# Mutating a nanobody against a PaaI family thioesterase

A lysine on a beta strand, with a glutamate on the neighbouring strand, marked this site on the target, a PaaI family thioesterase from Bacillaceae. The binder was a 114-residue nanobody. All structures were predicted, and every binding outcome was computed from their interfaces rather than measured.

Target sequence: MDLIDVANLPIELKEIVEEYRKGSHWQHMNFEVQSINKGFVSLKLTNREEFNNIKGTIHGGILAALLDTTMGMTARTMLKGSPVTIQLNIQYVKPVINETIFSKSKMINISRQVCFLEGQIFDEADNLIAFATGSFKVS

Starting nanobody: QVQLVETGGGLVQPGGSLRLSCTASGFTLSDYNVTWYRQAPGKQRELVAVIAKKDGITNYTDSVRGRFTISRDNTKNMVYLQMNSLKPEDTAVYYCNVLEVPSWGQGTQVTVSS

Computed backbone of the complex, before any changes:
Amino acid sequence: MDLIDVANLPIELKEIVEEYRKGSHWQHMNFEVQSINKGFVSLKLTNREEFNNIKGTIHGGILAALLDTTMGMTARTMLKGSPVTIQLNIQYVKPVINETIFSKSKMINISRQVCFLEGQIFDEADNLIAFATGSFKVS
Amino acid sequence: QVQLVETGGGLVQPGGSLRLSCTASGFTLSDYNVTWYRQAPGKQRELVAVIAKKDGITNYTDSVRGRFTISRDNTKNMVYLQMNSLKPEDTAVYYCNVLEVPSWGQGTQVTVSS
């Protein structure tokens, strides 16, 4: 079963996508939604020179921003309110050179207003680049 | 129907070993990154280990690094978690997971008790 296309999203999910697209950080990074469901979000980030560290690989902070946004957005699909990161634990697996990267996030569980989430980043060849867990308070 | 099933849990003394198994029906595990999580009573599920689909790179949470080993056997469509030098703090229900699969299995109970 394929994920729901962005153009054909249920109204609640479409509103969340539109909400995020208005954000200055989202616009600065130029994230693109690949798929969104309750408890699952996938984003795309096209690389730019400004994202690279001095070694020419994508900066770990950029990977962190992609994970944080993807996981927070996933939390937003689960609870009404604005997600705030409590913690984000990232394991950087493989460097990325001059490639588009993709993220996926899945809700692990919810306790009251806190979502616990897993996030992963992949390169164009579908190799795992980074893996994360985190918690977000939605209020 | 897509399903993950965890087996191999049990009661073991501190310092002992167990091998957990994760099997899948309805899909091929080698097409996905596979993770092990665990959940102790009253606690949140926490990451234990991950094995990457393509290059088989593994990673572990710090509390199990050097004691646990995640591996896969693609011919049997299985993923394993070898747990050595078990401690009471490892007591939990263990789950294997694939991010793209929205449901969780029943898990397998590991109890480390003197």

Numbering ran sequentially along each chain, with no antibody scheme. In the starting model, the binder's CDR3 loop lay against that lysine, Lys106, and its neighbours on the target. The binder's framework covered target Ile108, Glu118 and Phe131, CDR1 reached target Gln120, and CDR2 met the target loops bearing Lys94 and Asp126.

## 1. Serine 103 to asparagine

Grafting serine 103 to asparagine onto the starting nanobody left its predicted grip on the target about the same. Ser103, in CDR3, had only grazed target Lys106, and Asn103 made no lasting contact. Elsewhere, binder Tyr37 reached target Thr133 and binder Asn97 hydrogen-bonded to target Glu118, while binder Val50 left target Phe131. The position seemed too peripheral for a polar swap to matter, and the starting design remained the running best.

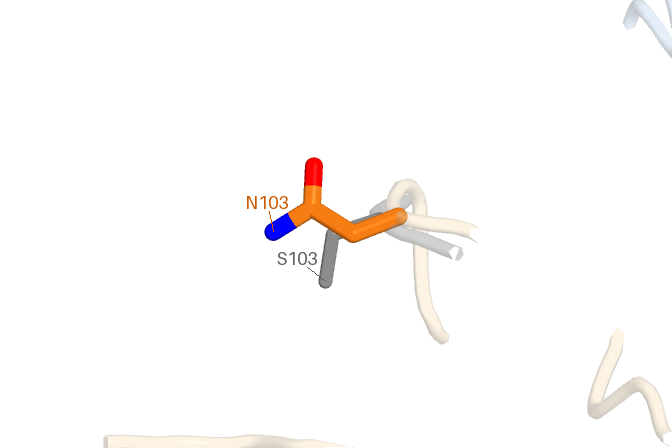
Serine 103 to asparagine, with the old side chain gray and the new one orange; target residues, blue in close-ups, were too distant to draw. The close-ups each come from a single predicted structure, whose polar contacts are dashed; the text goes by what most predictions agree on, which may be fewer bonds.

## 2. Leucine 99 to isoleucine

Leucine 99 to isoleucine probably left the binder holding the target more tightly, according to the prediction. Both CDR3 side chains rested against target Lys104, Ser105, Lys106, Glu118 and Gln120, but isoleucine traded target Phe40 for Gly119. Branching closer to the backbone may have fitted these strands more snugly. Binder Asn97 also gained a hydrogen bond to target Glu118, and binder Asn59 replaced Thr35 against target Phe131. Ile99 was carried forward.

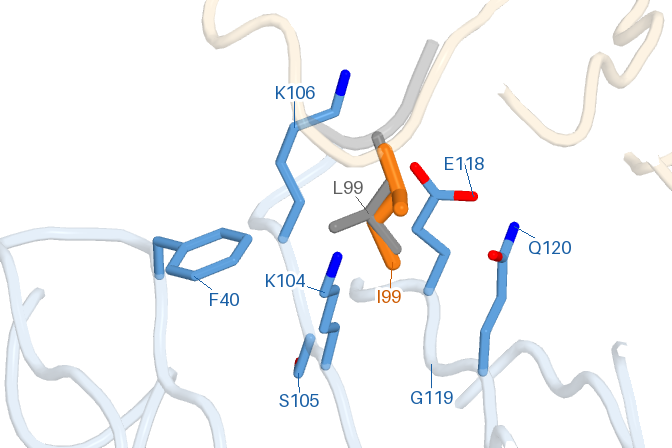
Leucine 99 to isoleucine, with target Phe40, Lys104 to Lys106 and Glu118 to Gln120.

## 3. Valine 98 to aspartate

Valine 98 to aspartate amounted to a downgrade in predicted binding. Either residue hydrogen-bonded to target Lys106 through the backbone, so the cost appeared indirect. Binder Asn97 lost its bond to that lysine, and binder Asn33 parted from target Gln120 and Leu128. A charge in place of valine may have disturbed how the binder's loops packed together. Val98 stayed.

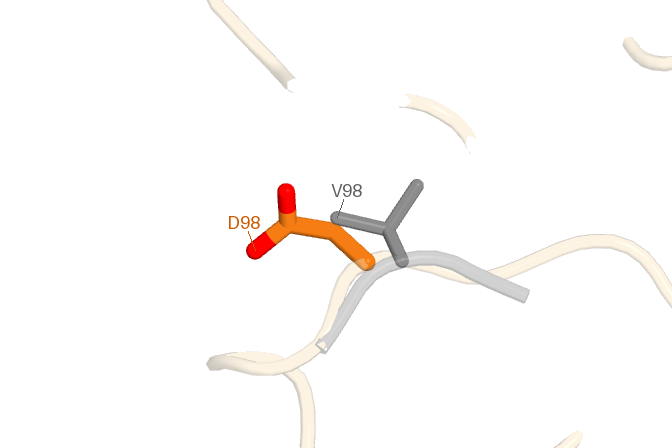
Valine 98 to aspartate, with no target residue near enough to draw.

## 4. Aspartate 55 to phenylalanine

With aspartate 55 to phenylalanine in place, the modelled target was engaged far worse than by the running best. Asp55, in CDR2, had formed a salt bridge with target Lys94, which an uncharged ring cannot replace. The mutant could not be placed reliably on the target, so the missing charge pair was only a plausible cause. The mutation was dropped.

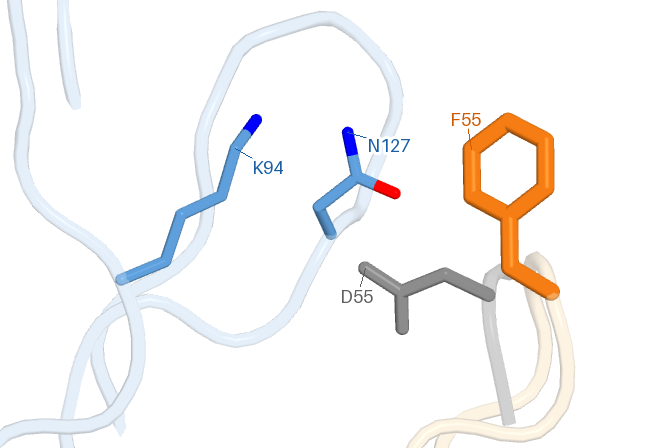
Aspartate 55 to phenylalanine, with target Lys94 and Asn127.

## 5. Asparagine 97 to aspartate and glutamate 100 to aspartate

Upon mutation of asparagine 97 to aspartate and glutamate 100 to aspartate, the complex was predicted to form more readily. Binder Asn97 had hydrogen-bonded to target Lys106 and Glu118. Asp97 instead formed a salt bridge with the lysine, although its negative charge lay close to the glutamate's. The shorter Asp100 preserved the packing and salt bridge with target Lys104, and binder Leu47 picked up target Thr133. The new charge pair may have outweighed the repulsion, but this design could not separate the mutations. Both were carried forward.

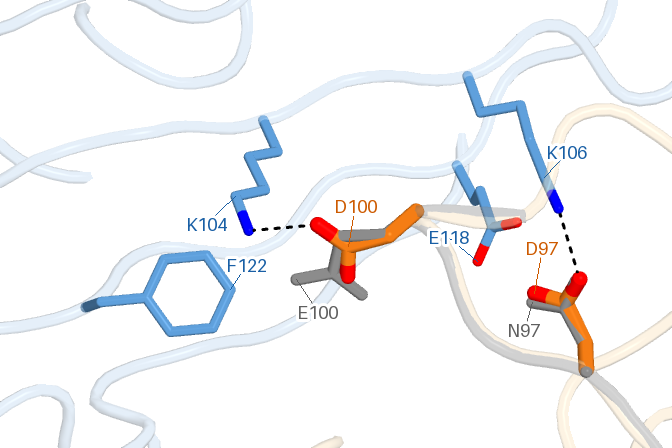
Asparagine 97 to aspartate and glutamate 100 to aspartate, with target Lys104, Lys106, Glu118 and Phe122.

## 6. Threonine 35 to tyrosine

Grafting threonine 35 to tyrosine onto the running best loosened its predicted grip. Thr35, in CDR1, had scarcely reached target Gln120, whereas tyrosine hydrogen-bonded to it and pressed against both it and target Phe131. However, binder Leu47 lost target Thr133, and binder Lys54 came off target Asp126. The larger ring may have made its contacts at the expense of the surrounding fit. Thr35 was retained.

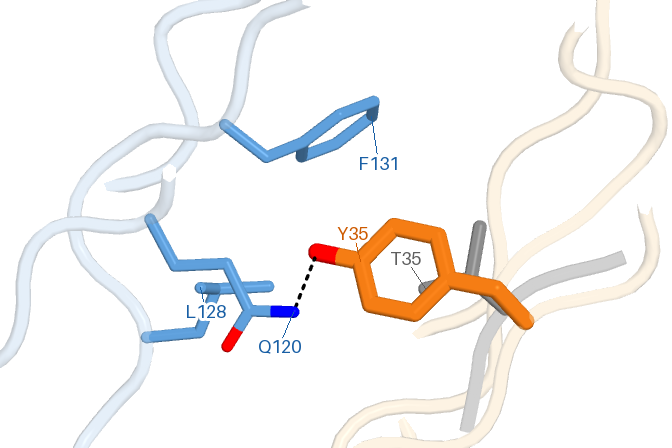
Threonine 35 to tyrosine, with target Gln120, Leu128 and Phe131.

## 7. Aspartate 97 to tryptophan

Aspartate 97 to tryptophan probably left the binder much less tightly bound, as modelled. Tryptophan lay against target Lys106 and hydrogen-bonded to target Glu118, removing the like-charge pairing but also the salt bridge. Binder Val98 lost its backbone bond to Lys106, and binder Leu47 and Asn59 lost packing, suggesting that the bulky ring disturbed its surroundings. Asp97 stayed.

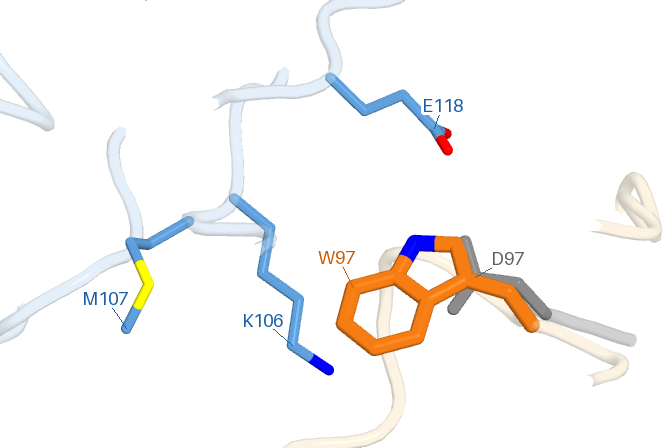
Aspartate 97 to tryptophan, with target Lys106, Met107 and Glu118.

## 8. Asparagine 33 to threonine and isoleucine 99 to phenylalanine

With asparagine 33 to threonine and isoleucine 99 to phenylalanine in place, predicted engagement fell far below that of the running best. Binder Asn33 had hydrogen-bonded to target Gln120 and touched Leu128, while binder Ile99 had nestled against the strands. No dependable arrangement emerged for the mutant. Threonine may have been too short or phenylalanine too large, but neither could be blamed alone. Both were discarded.

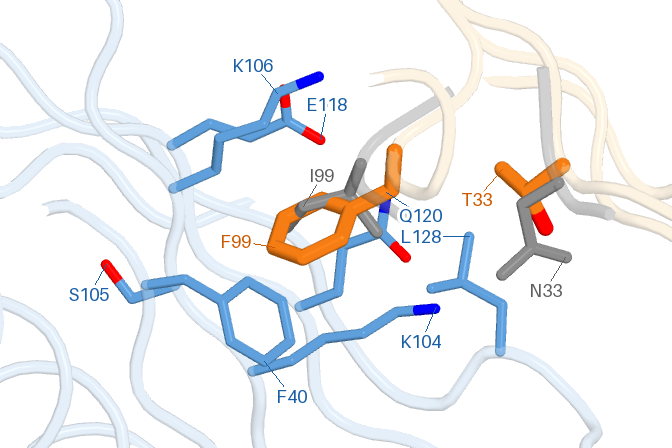
Asparagine 33 to threonine and isoleucine 99 to phenylalanine, with target residues including Lys104, Lys106, Gln120 and Leu128.

## 9. Isoleucine 57 to tyrosine

Upon mutation of isoleucine 57 to tyrosine, the complex was expected to form more readily. In the running best, Ile57 of CDR2 had merely brushed target Val93. Tyrosine settled against both Val93 and target Phe131, although binder Lys54 slipped off target Asp126. The longer aromatic side chain probably covered a hydrophobic patch that isoleucine could hardly reach. Tyr57 joined the running best.

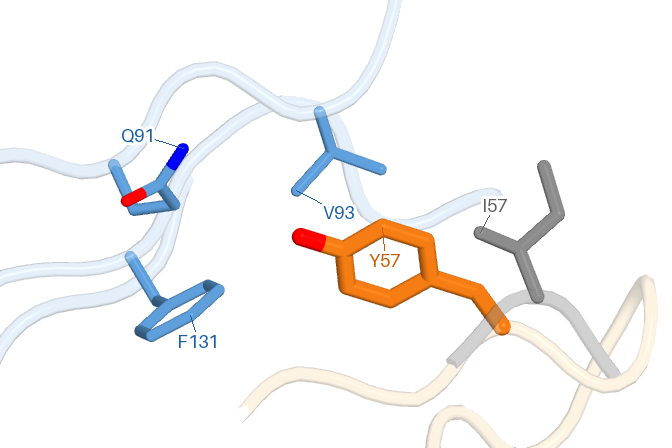
Isoleucine 57 to tyrosine, with target Gln91, Val93 and Phe131.

## 10. Aspartate 97 to asparagine

Aspartate 97 to asparagine, a return to the starting residue, weakened the running best's computed grip. The salt bridge with target Lys106 became a hydrogen bond, and binder Tyr37 lost its packing against target Glu118. Gains elsewhere, including a bond from binder Thr35 to Glu118, evidently did not compensate. Because Asp100 remained, this design isolated position 97 and supported a benefit from its negative charge. Asp97 was kept.

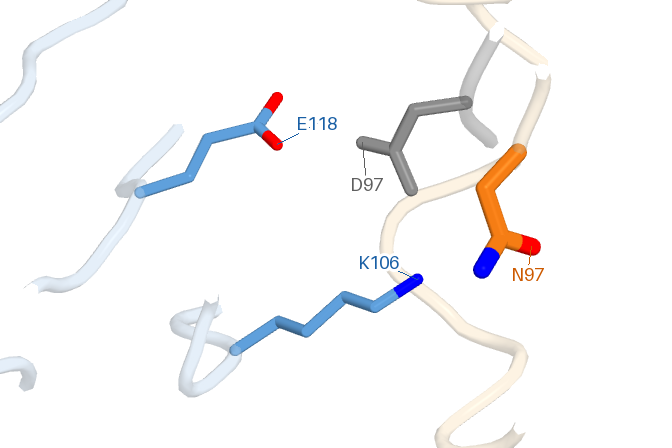
Aspartate 97 to asparagine, with target Lys106 and Glu118.

## 11. Lysine 53 to leucine and aspartate 55 to proline

Lysine 53 to leucine and aspartate 55 to proline probably left the binder holding on far less tightly, by prediction. The salt bridges to target Asp126 and Lys94 vanished, and neither new residue found a stable partner. The nanobody shifted, losing the bond from its Asn33 to target Gln120 and the contact of its Tyr57 with target Phe131. Lost charge pairing was a likely cause, and proline may also have bent CDR2, but the effects were inseparable. Neither mutation was kept.

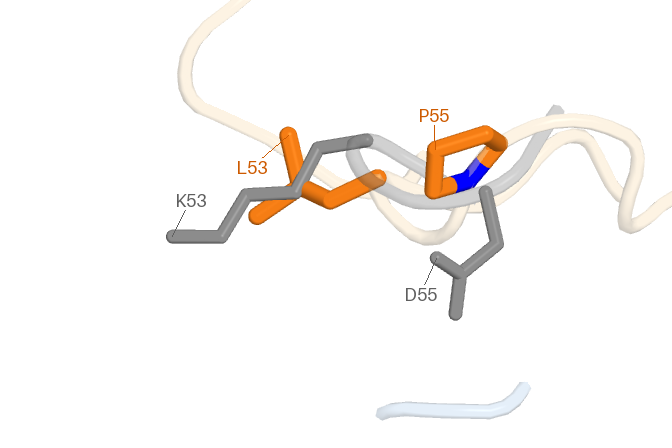
Lysine 53 to leucine and aspartate 55 to proline, with the old binder overlaid on the new pose and no target residue close enough to show.

## 12. Valine 50 to serine and tyrosine 57 to threonine

Valine 50 to serine with tyrosine 57 to threonine read as a large downgrade in predicted binding. Both original side chains had leaned on target Phe131, and Tyr57 also on target Val93. Small polar replacements would presumably have left this patch uncovered, though the mutant's placement was too uncertain to confirm that or divide the blame. The running best stood.

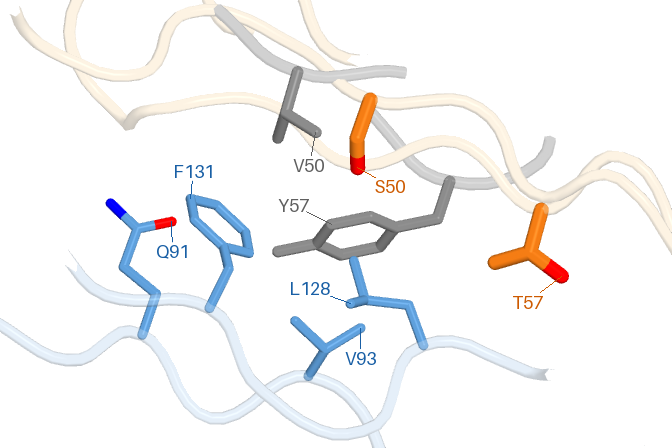
Valine 50 to serine and tyrosine 57 to threonine, with target Gln91, Val93, Leu128 and Phe131.

## 13. Aspartate 100 to tyrosine

With aspartate 100 to tyrosine in place, the target was predicted to be engaged far worse than by the running best. Binder Asp100, like the glutamate before it, had lain against target Lys104 in a salt bridge. Tyrosine removed the charge and added bulk, either of which might explain why no trustworthy complex emerged. The mutation was set aside.

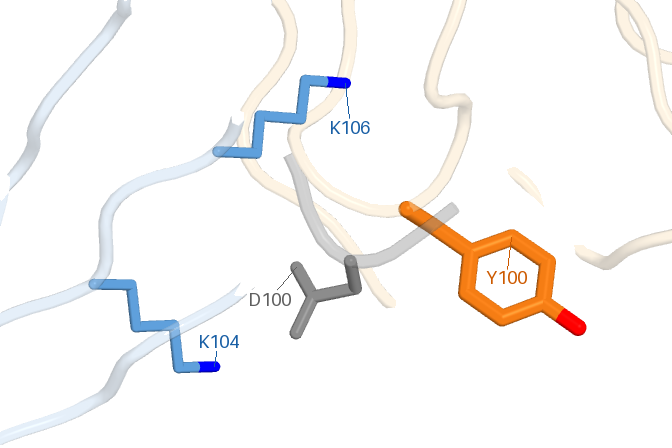
Aspartate 100 to tyrosine, with target Lys104 and Lys106.

## 14. Aspartate 100 to tryptophan

Upon mutation of aspartate 100 to tryptophan, the complex was computed to form far less readily. Tryptophan could not balance the charge of target Lys104, and the binder's position was again unresolved. With both acids accommodated and both aromatics disfavored, this spot appeared to prefer a compact negative side chain. Asp100 remained.

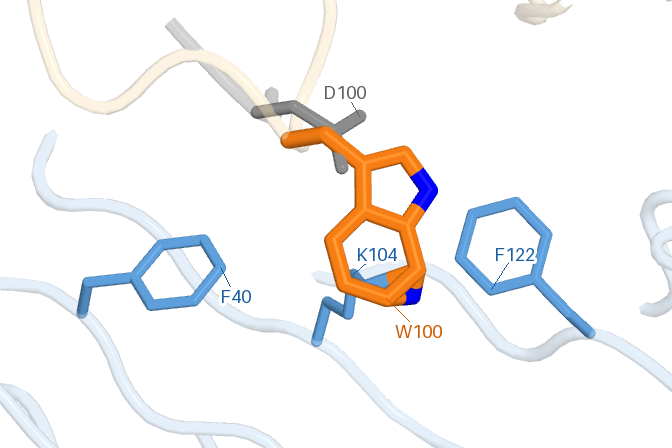
Aspartate 100 to tryptophan, with target Phe40, Lys104 and Phe122.

## 15. Asparagine 33 to tryptophan

Grafting asparagine 33 to tryptophan onto the running best greatly loosened its modelled grip. The ring spread over target Gln120, Leu128 and Phe131, but the hydrogen bond to Gln120 disappeared and binder Ala52 lost contact with Leu128. Broader contact seemed a poor exchange for a well-placed small amide. Asn33 was retained.

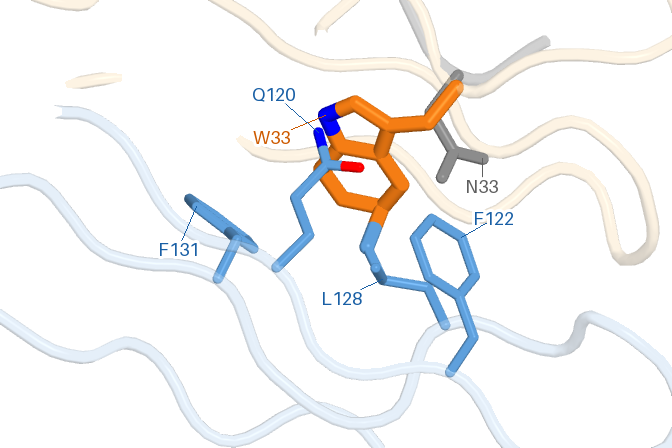
Asparagine 33 to tryptophan, with target Gln120, Phe122, Leu128 and Phe131.

## The final design and what the predictions favored

Design 9 was the overall best, carrying leucine 99 to isoleucine, asparagine 97 to aspartate, glutamate 100 to aspartate and isoleucine 57 to tyrosine. Its predicted binding was far better than the starting nanobody's, and its interface was modelled with confidence.

Final nanobody: QVQLVETGGGLVQPGGSLRLSCTASGFTLSDYNVTWYRQAPGKQRELVAVIAKKDGYTNYTDSVRGRFTISRDNTKNMVYLQMNSLKPEDTAVYYCDVIDVPSWGQGTQVTVSS

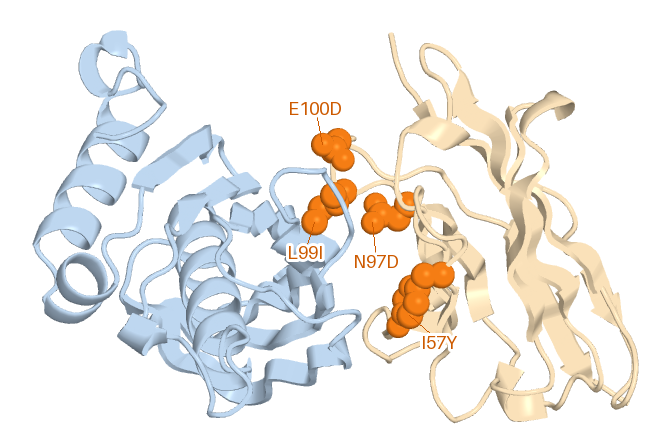
The final complex, with the target pale blue, the binder pale orange and the side chains that differed from the start as orange spheres.

The predictions favored a binder that answered the target's charges: aspartate at 97 for target Lys106, an acid at 100 for target Lys104, and aspartate at 55 for target Lys94. Binder Lys53 paired with target Asp126, though it was never mutated alone.

They also favored fitted hydrophobic packing, with binder Ile99 against the strands, Tyr57 over target Val93 and Phe131, and binder Val50 alongside. A small amide suited binder position 33, facing target Gln120, and valine was preferred to aspartate at 98, where the backbone made the contact.

The changes to avoid were removing salt bridges, shrinking the cover over target Phe131, and placing large rings at binder positions 33, 35, 55, 97 or 100. An added aromatic ring improved predicted binding only at 57, where a hydrophobic patch lay within its reach.